User: A glutamate on one helix of this bacterial thioredoxin domain-containing protein meets both an arginine and a tyrosine from a 64-residue minibinder.

Target: MSLPPNFGQAFDLSSLTKPKVDTSIPMPGVEVSVENLSSEILPLSLVRPVIVVMWSPRSPESVEVVRVLGKLEKDYKAAFALARVDIEAHPQVAQAFQTKSIPYAVAIIAEQMVPLFEQAYPEAQVKMVIDKVLTLSSEQGVGQAPVEQMEAEEIEAMEALEAGNFLAAEAAYKKWLARKPSEILAKLGLAQTQLLMRTEGLDLNAVIDESTKYPGDIALQLKAADVEIVNGGVEAAFTRLLHAIRATSGDDRAKVKDHLLNLFALVDQSDPRLVAARKELASALF

Starting binder: MKKKKISKKKKIELIKFYFERIEKYLKVAEKLPKNFGRGGVIFENILSIIDRFFEILIELLKEL

Here is the predicted structure of the unmutated complex.
Amino acid sequence: MSLPPNFGQAFDLSSLTKPKVDTSIPMPGVEVSVENLSSEILPLSLVRPVIVVMWSPRSPESVEVVRVLGKLEKDYKAAFALARVDIEAHPQVAQAFQTKSIPYAVAIIAEQMVPLFEQAYPEAQVKMVIDKVLTLSSEQGVGQAPVEQMEAEEIEAMEALEAGNFLAAEAAYKKWLARKPSEILAKLGLAQTQLLMRTEGLDLNAVIDESTKYPGDIALQLKAADVEIVNGGVEAAFTRLLHAIRATSGDDRAKVKDHLLNLFALVDQSDPRLVAARKELASALF
Amino acid sequence: MKKKKISKKKKIELIKFYFERIEKYLKVAEKLPKNFGRGGVIFENILSIIDRFFEILIELLKEL
Repeated sequence: MSLPPNFGQAFDLSSLTKPKVDTSIPMPGVEVSVENLSSEILPLSLVRPVIVVMWSPRSPESVEVVRVLGKLEKDYKAAFALARVDIEAHPQVAQAFQTKSIPYAVAIIAEQMVPLFEQAYPEAQVKMVIDKVLTLSSEQGVGQAPVEQMEAEEIEAMEALEAGNFLAAEAAYKKWLARKPSEILAKLGLAQTQLLMRTEGLDLNAVIDESTKYPGDIALQLKAADVEIVNGGVEAAFTRLLHAIRATSGDDRAKVKDHLLNLFALVDQSDPRLVAARKELASALF
Repeated sequence: MKKKKISKKKKIELIKFYFERIEKYLKVAEKLPKNFGRGGVIFENILSIIDRFFEILIELLKEL
């Protein structure tokens, strides 16, 4: 299981001269790989400027740059997107940016690279660089909403859901994600539509009663978690599946784990119940 | 090119866009299974999306 990036916590810089940071402190920004550079990062730069930082977990200076920019991404309400390149994990990507040293920051505006800086700066100076990036991208028409229409896939999905046609809604969200793989509304919409399909016609009490009667039946436990979460029982659903993970092994455990991860996508990432469940999952697997 | 801020015409277009988007999400919320409990994750997420669209709409209206 991959570890989430460290986000929003005071930096533990000692861990960057040693093995990777712990799993509860994600690094901010989108990790860039060979696979997603052209499929996600470059297309995103057509919508808003992307600031890419070449960094290493073994360079405290570069970790600080990533974390300062993560804070600023939040402060600027995502007017720019932060991306990070771990140069040890993705040397080919670092090569594509012509990286000579770290930290190294580059803006991508409408798929064009603009070098920004090659050292750590105080937050105030980084803000000045960001303001210049936002000004430049605005002059090129990046980061400004076009004449806005709902995307065809969004309209198709919403109309299908209104009509109760969950298969058509699922197809529309998949088409949207094929074109825009990082679209948050499409990711959430797909997960919700699939949950609607799995819970159609199910009664909460009947499903819970059956799951209690056959506690070792993982299919019933997955179904029970689904009906719990659609009925507001978020913590109950997570607790159920975490217990099932601890009680199973092999293929059964992998199946429950994958289902729990799919349910995580339905809950706000800052929800304390989700944060707690992620910690419990890490404990159960390691 | 003189695009330093959103023009009044573009603000009005965005206001219309978010009204239309809110309407679409409201229609879906009305059609969700009634036997789902209040506080269910799907219903709450749709309301949260609508609330975010209203926040953007309010910001645009303040700048007119």

How does the rest fit?

Advisor: All structures and outcomes here are computed, with no assay behind them. Residues numbered up to 64 are the binder's, and higher numbers are the target's. The binder's first helix runs along the V147–M150 loop and the helix bearing that glutamate, E154. Its connecting loop and second helix face Q192, L196 and I229. Each mutant is built on and compared with the running best.

User: I42, in the second helix, rests on Q192, L195, L196 and V230, while I46 grazes Q192. Does I42->F + I46->V improve binding?

Advisor: No, predicted binding is worse. F42 reaches L161 but leaves L195 and V230, and N45 loses its hydrogen bond to Q192. V46 still grazes Q192. The ring may disturb its neighbors, though neither mutation is isolated.

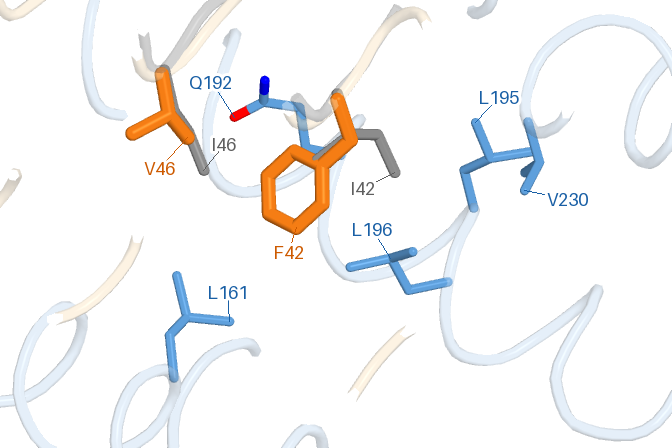
I42->F + I46->V near Q192 and L196, with old side chains gray, new ones orange and target residues blue. These views use one predicted model apiece and draw its polar contacts as dashes; only those that persist from model to model count as bonds in the text.

User: In the first helix, E13 touches V147, and R21 lies against M150 and salt-bridges E154. Does E13->K + R21->V do anything to binding at all?

Advisor: Yes, it is predicted to weaken it greatly, leaving no reliable pose. Valine cannot form the salt bridge, but the charge reversal at 13 could also contribute.

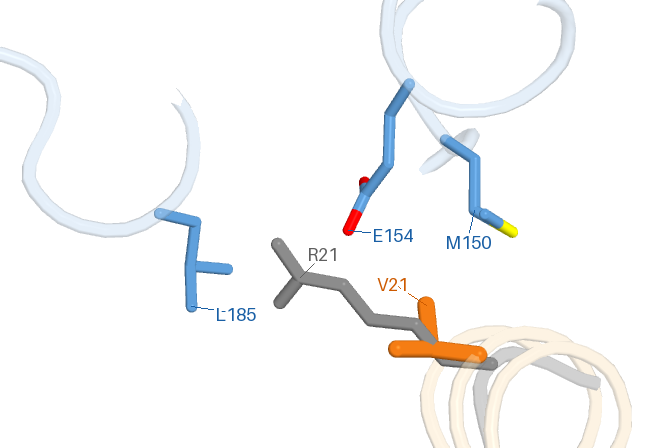
R21->V beside M150 and E154, overlaid on the earlier pose.

User: E13 contacts V147, and F53, in the second helix, brushes L185. Is E13->K + F53->Y enhancing, neutral or detrimental?

Advisor: Strongly detrimental in the prediction, again without a trustworthy pose. Suspicion falls on the shared lysine, but it never appears alone.

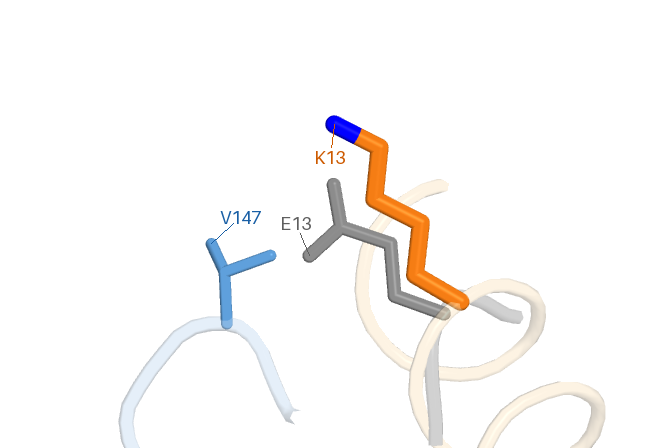
E13->K beside V147, overlaid on the earlier pose.

User: R21 meets M150 and E154, and F36, in the loop, covers L196 and V230. Does R21->M + F36->G help?

Advisor: No, modelled binding is far worse, and the binder's placement becomes uncertain. Methionine lacks the charge that suits E154, and glycine removes a ring and loosens the loop. Either could be responsible.

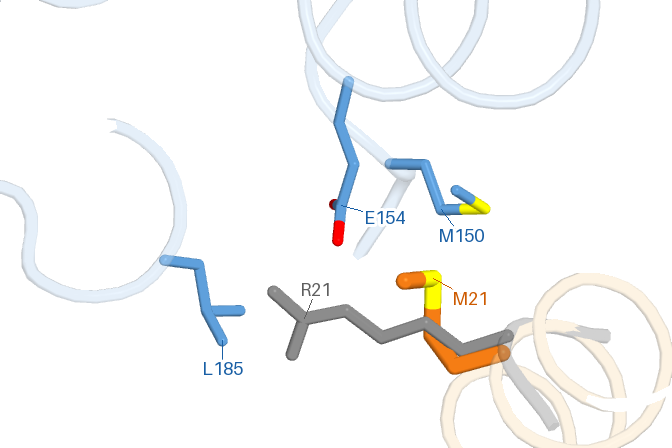
R21->M beside M150 and E154, overlaid on the earlier pose.

User: E13 touches V147. V41, in the second helix, contacts I229 and L266 and shares a backbone hydrogen bond with I229. Does E13->N + V41->I affect binding?

Advisor: Yes, it is predicted to strengthen it, and this becomes the running best. N13 keeps V147, while I41 retains only the packing against I229, so the contacts don't explain the gain. Shedding a negative charge near E148 might help, but the credit belongs to the pair.

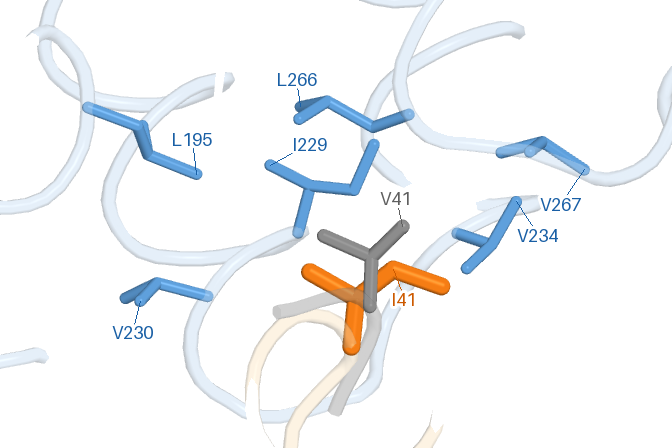
V41->I among I229, V230 and L266.

User: R38, in the loop, skims N231, and I42 now contacts Q192, L195 and L196. How would you classify R38->S + I42->W?

Advisor: Neutral, as computed. S38 has no lasting contact, and W42 holds Q192 and L196 without L195. N45 gains packing against Q192 while F36 loses T199, so the changes may offset each other.

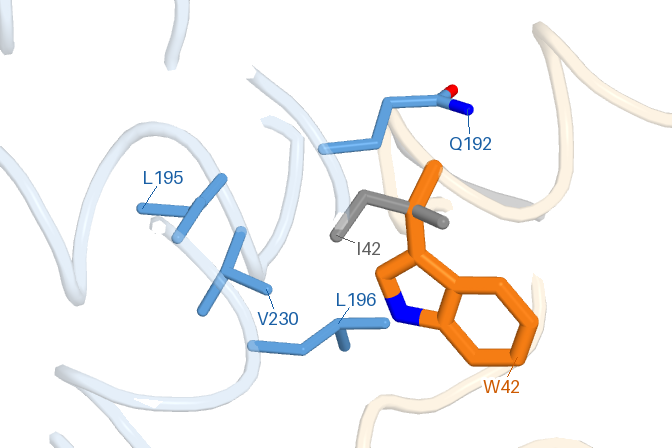
I42->W near Q192, L195 and L196.

User: Starting from those same I42 contacts, does I42->V improve binding?

Advisor: Yes, predicted binding improves, and V42 joins N13 and I41 in the running best. It keeps Q192 and L196 and gives up L195, while F36 gains contact with L196. Trimming the side chain may let the loop settle, though the neutral tryptophan mutant argues against a simple size rule.

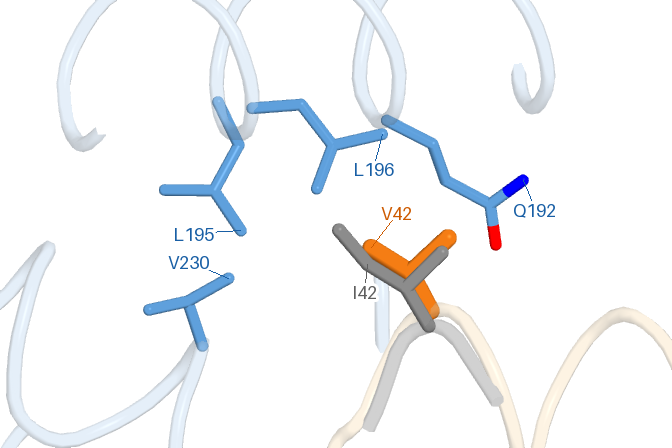
I42->V near Q192, L195 and L196.

User: G40, in the loop, lightly touches V230, N231 and G232, and I46 grazes Q192. Does G40->N + I46->L do anything?

Advisor: Not really, it is predicted to be neutral. N40 brushes only V230, and L46 drifts off the target. The lost contacts probably contribute little.

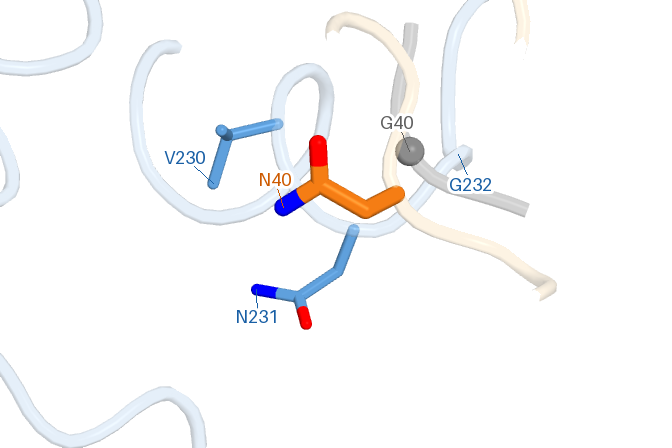
G40->N near V230, N231 and G232.

User: Y25, in the first helix, hydrogen-bonds to E154 and lies against both it and M158. Is Y25->W enhancing, neutral or detrimental?

Advisor: Detrimental, the model predicts. W25 keeps the hydrogen bond and M158 but stops packing against E154. K24 loses its salt bridge to E159, and V28 loses E162, suggesting that the larger ring unseats this stretch of helix.

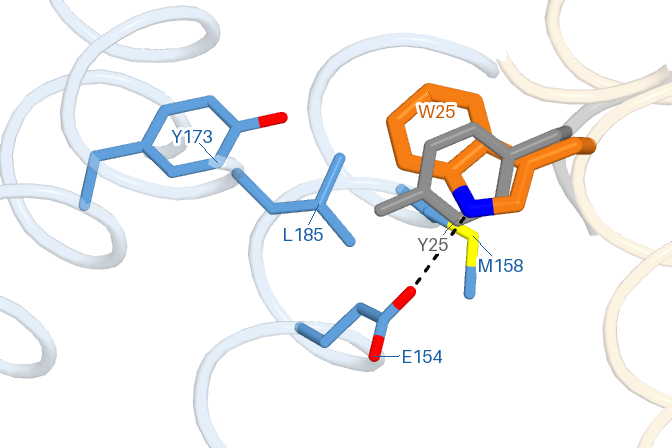
Y25->W beside E154 and M158.

User: K2, at the binder's N-terminus, makes no regular contact. Does K2->D improve binding?

Advisor: No, the prediction is roughly neutral. D2 also stays clear of the target, probably too far away for its charge to matter.

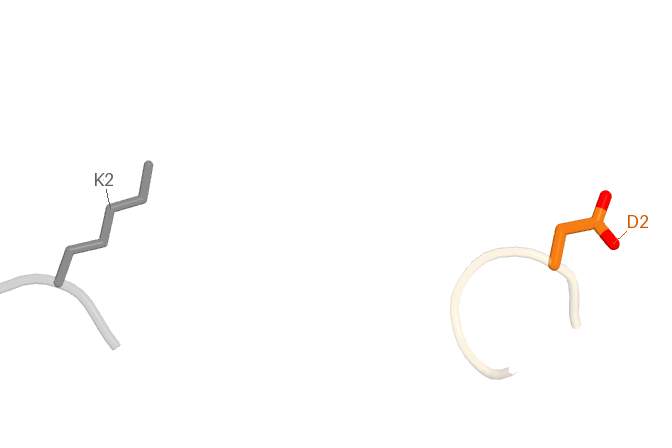
K2->D, with the old binder overlaid on the new pose and no target residue nearby.

User: S48, in the second helix, also lacks a stable contact. Does S48->K change binding at all?

Advisor: Not really, computed binding is about the same. The lysine finds no partner and presumably faces solvent.

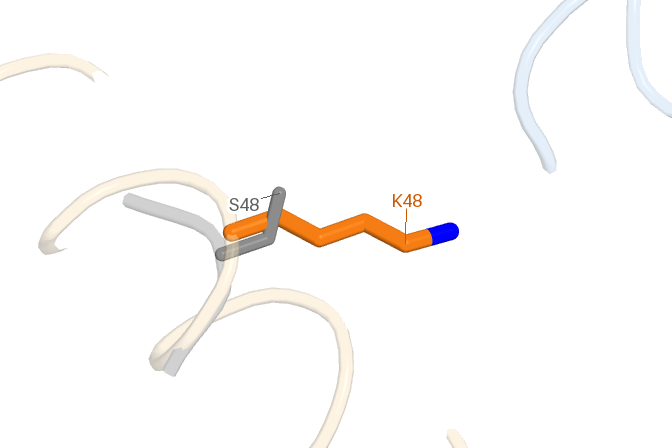
S48->K, with no target residue close enough to draw.

User: K9, in the first helix, leans on Q144. N45, in the second, packs against Q192 and hydrogen-bonds to both it and the L266 backbone. Where does K9->R + N45->E fall?

Advisor: It is predicted to be strongly detrimental. R9 only skims Q144, E45 touches L266 with both hydrogen bonds gone, and Y25 stops packing against E154. Glutamate cannot donate hydrogen bonds as an amide does, making it the likelier cause, though it isn't isolated.

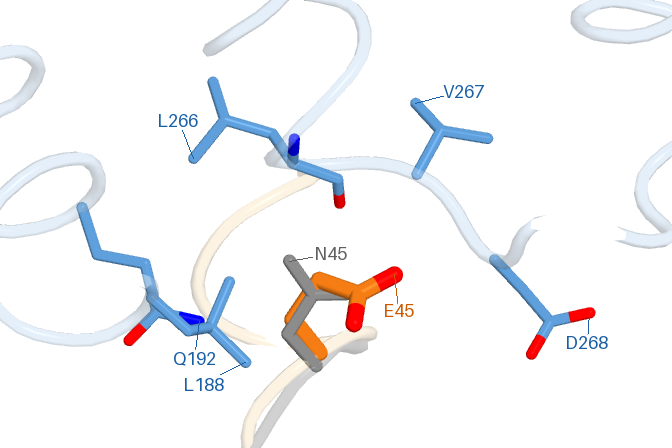
N45->E among L188, Q192 and L266.

User: G39, in the loop, brushes N231 and G232. Does G39->Q improve binding?

Advisor: No, it is roughly neutral in the model. Q39 makes the same faint contacts, so its side chain seems to add little.

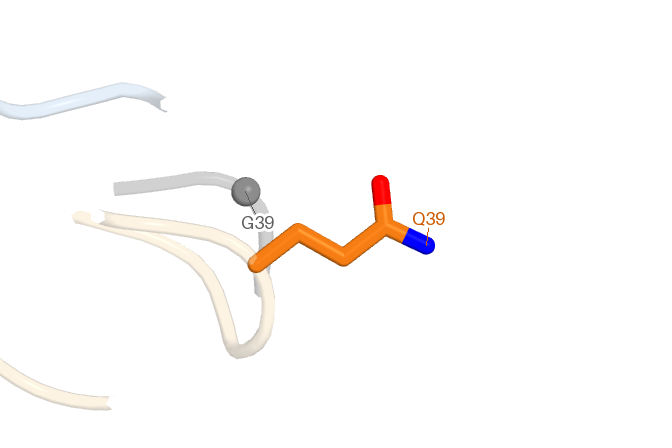
G39->Q, with no target residue close enough to draw.

User: F36 covers L196 and V230. Does F36->Y do anything to binding?

Advisor: Not really, predicted binding holds, even though Y36 has no consistent target contact. The contacts don't explain this, but that hydrophobic packing may be dispensable.

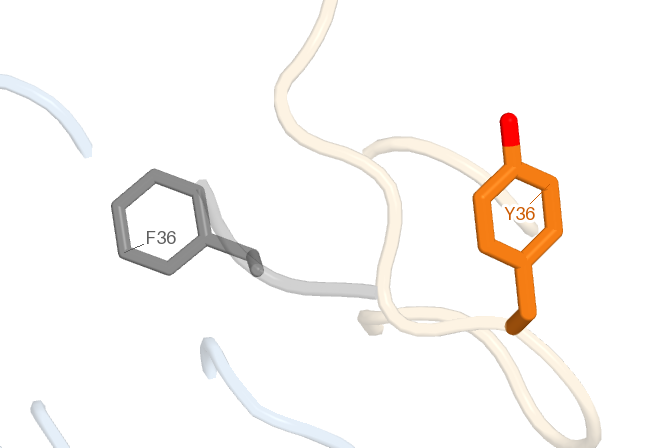
F36->Y, with the old binder overlaid on the new pose and no target residue nearby.

User: F17, in the first helix, lies along E148, Q149 and M150, and Y25 engages E154 and M158. How would you classify F17->W + Y25->F?

Advisor: Strongly detrimental by prediction, with no dependable pose. Tryptophan may crowd the target's loop, and phenylalanine lacks the hydroxyl that bonds to E154. Their effects can't be separated.

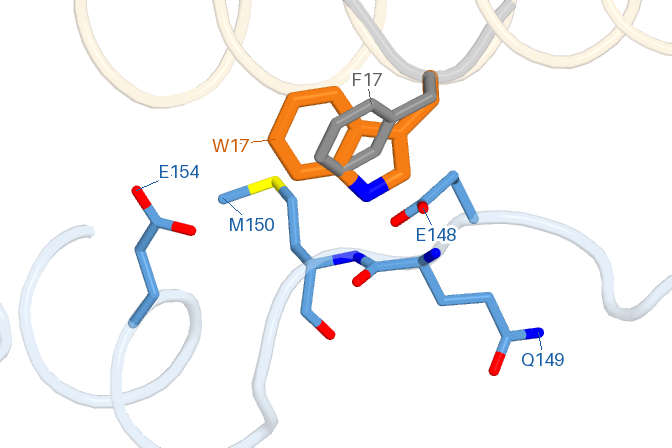
F17->W beside E148, Q149 and M150, overlaid on the earlier pose.

User: L14, in the first helix, touches E148, and G40 skims V230, N231 and G232. Does L14->F + G40->A improve binding?

Advisor: No, predicted binding is much worse, and the binder shifts position. F14 still meets E148, while A40 loses contact. Since the mutant with N40 is neutral, the ring at 14 seems more suspect, although asparagine mimics glycine's backbone shapes better than alanine does.

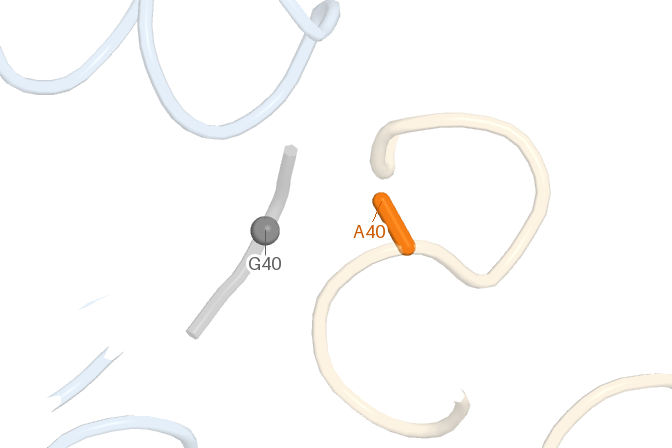
G40->A, with the old binder overlaid on the new pose and no target residue nearby.

User: Y25 hydrogen-bonds to E154 and rests on it and M158. Does Y25->L affect binding?

Advisor: Yes, it is predicted to weaken it. L25 keeps only M158, and V28 loses E162. Tryptophan also falls short despite its hydrogen bond, so tyrosine's shape probably matters along with its hydroxyl.

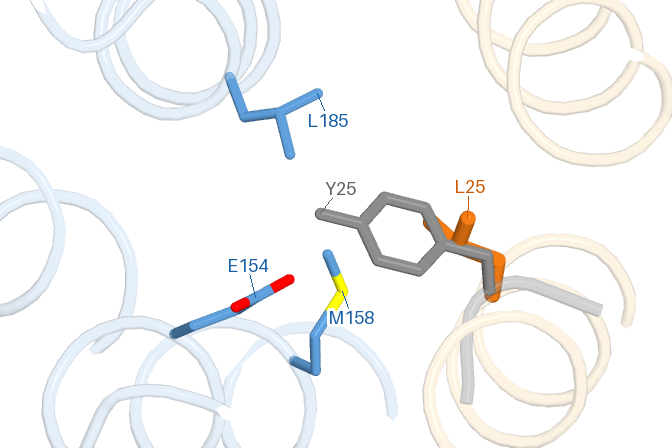
Y25->L beside E154 and M158.

User: Which design comes out best overall?

Advisor: The one carrying E13->N + V41->I + I42->V, which has a confidently modelled interface and better predicted binding than the start.

Its sequence: MKKKKISKKKKINLIKFYFERIEKYLKVAEKLPKNFGRGGIVFENILSIIDRFFEILIELLKEL

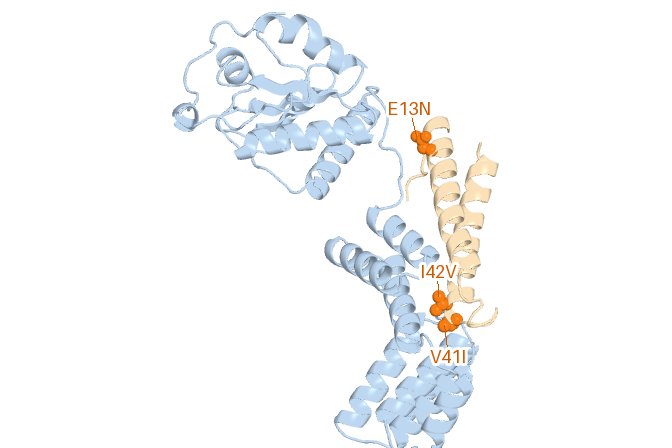
The final complex, with the target pale blue, the binder pale orange and the changed side chains as orange spheres.

User: What does this target want from a binder?

Advisor: Along the first helix, the predictions favor neutral N13 beside V147, with L14 and F17 against the target's loop. The acidic helix appears to suit positive R21 and K24, paired with E154 and E159, and nonpolar V28 against M158 and L161. The clearest preference is tyrosine at 25, both packing against E154 and bonding to it.

On the second helix, they favor aliphatic I41 against I229, compact V42 against Q192 and L196, and the N45 amide bonding to Q192 and the L266 backbone. Positions 2, 39 and 48 tolerate the changes tried, as does 36 with tyrosine.

They disfavor tryptophan or leucine at 25. On evidence from paired mutations only, they also caution against lysine at 13, larger side chains at 14 and 17, losing the charge at 21, glycine at 36, phenylalanine at 25 or 42, and glutamate at 45.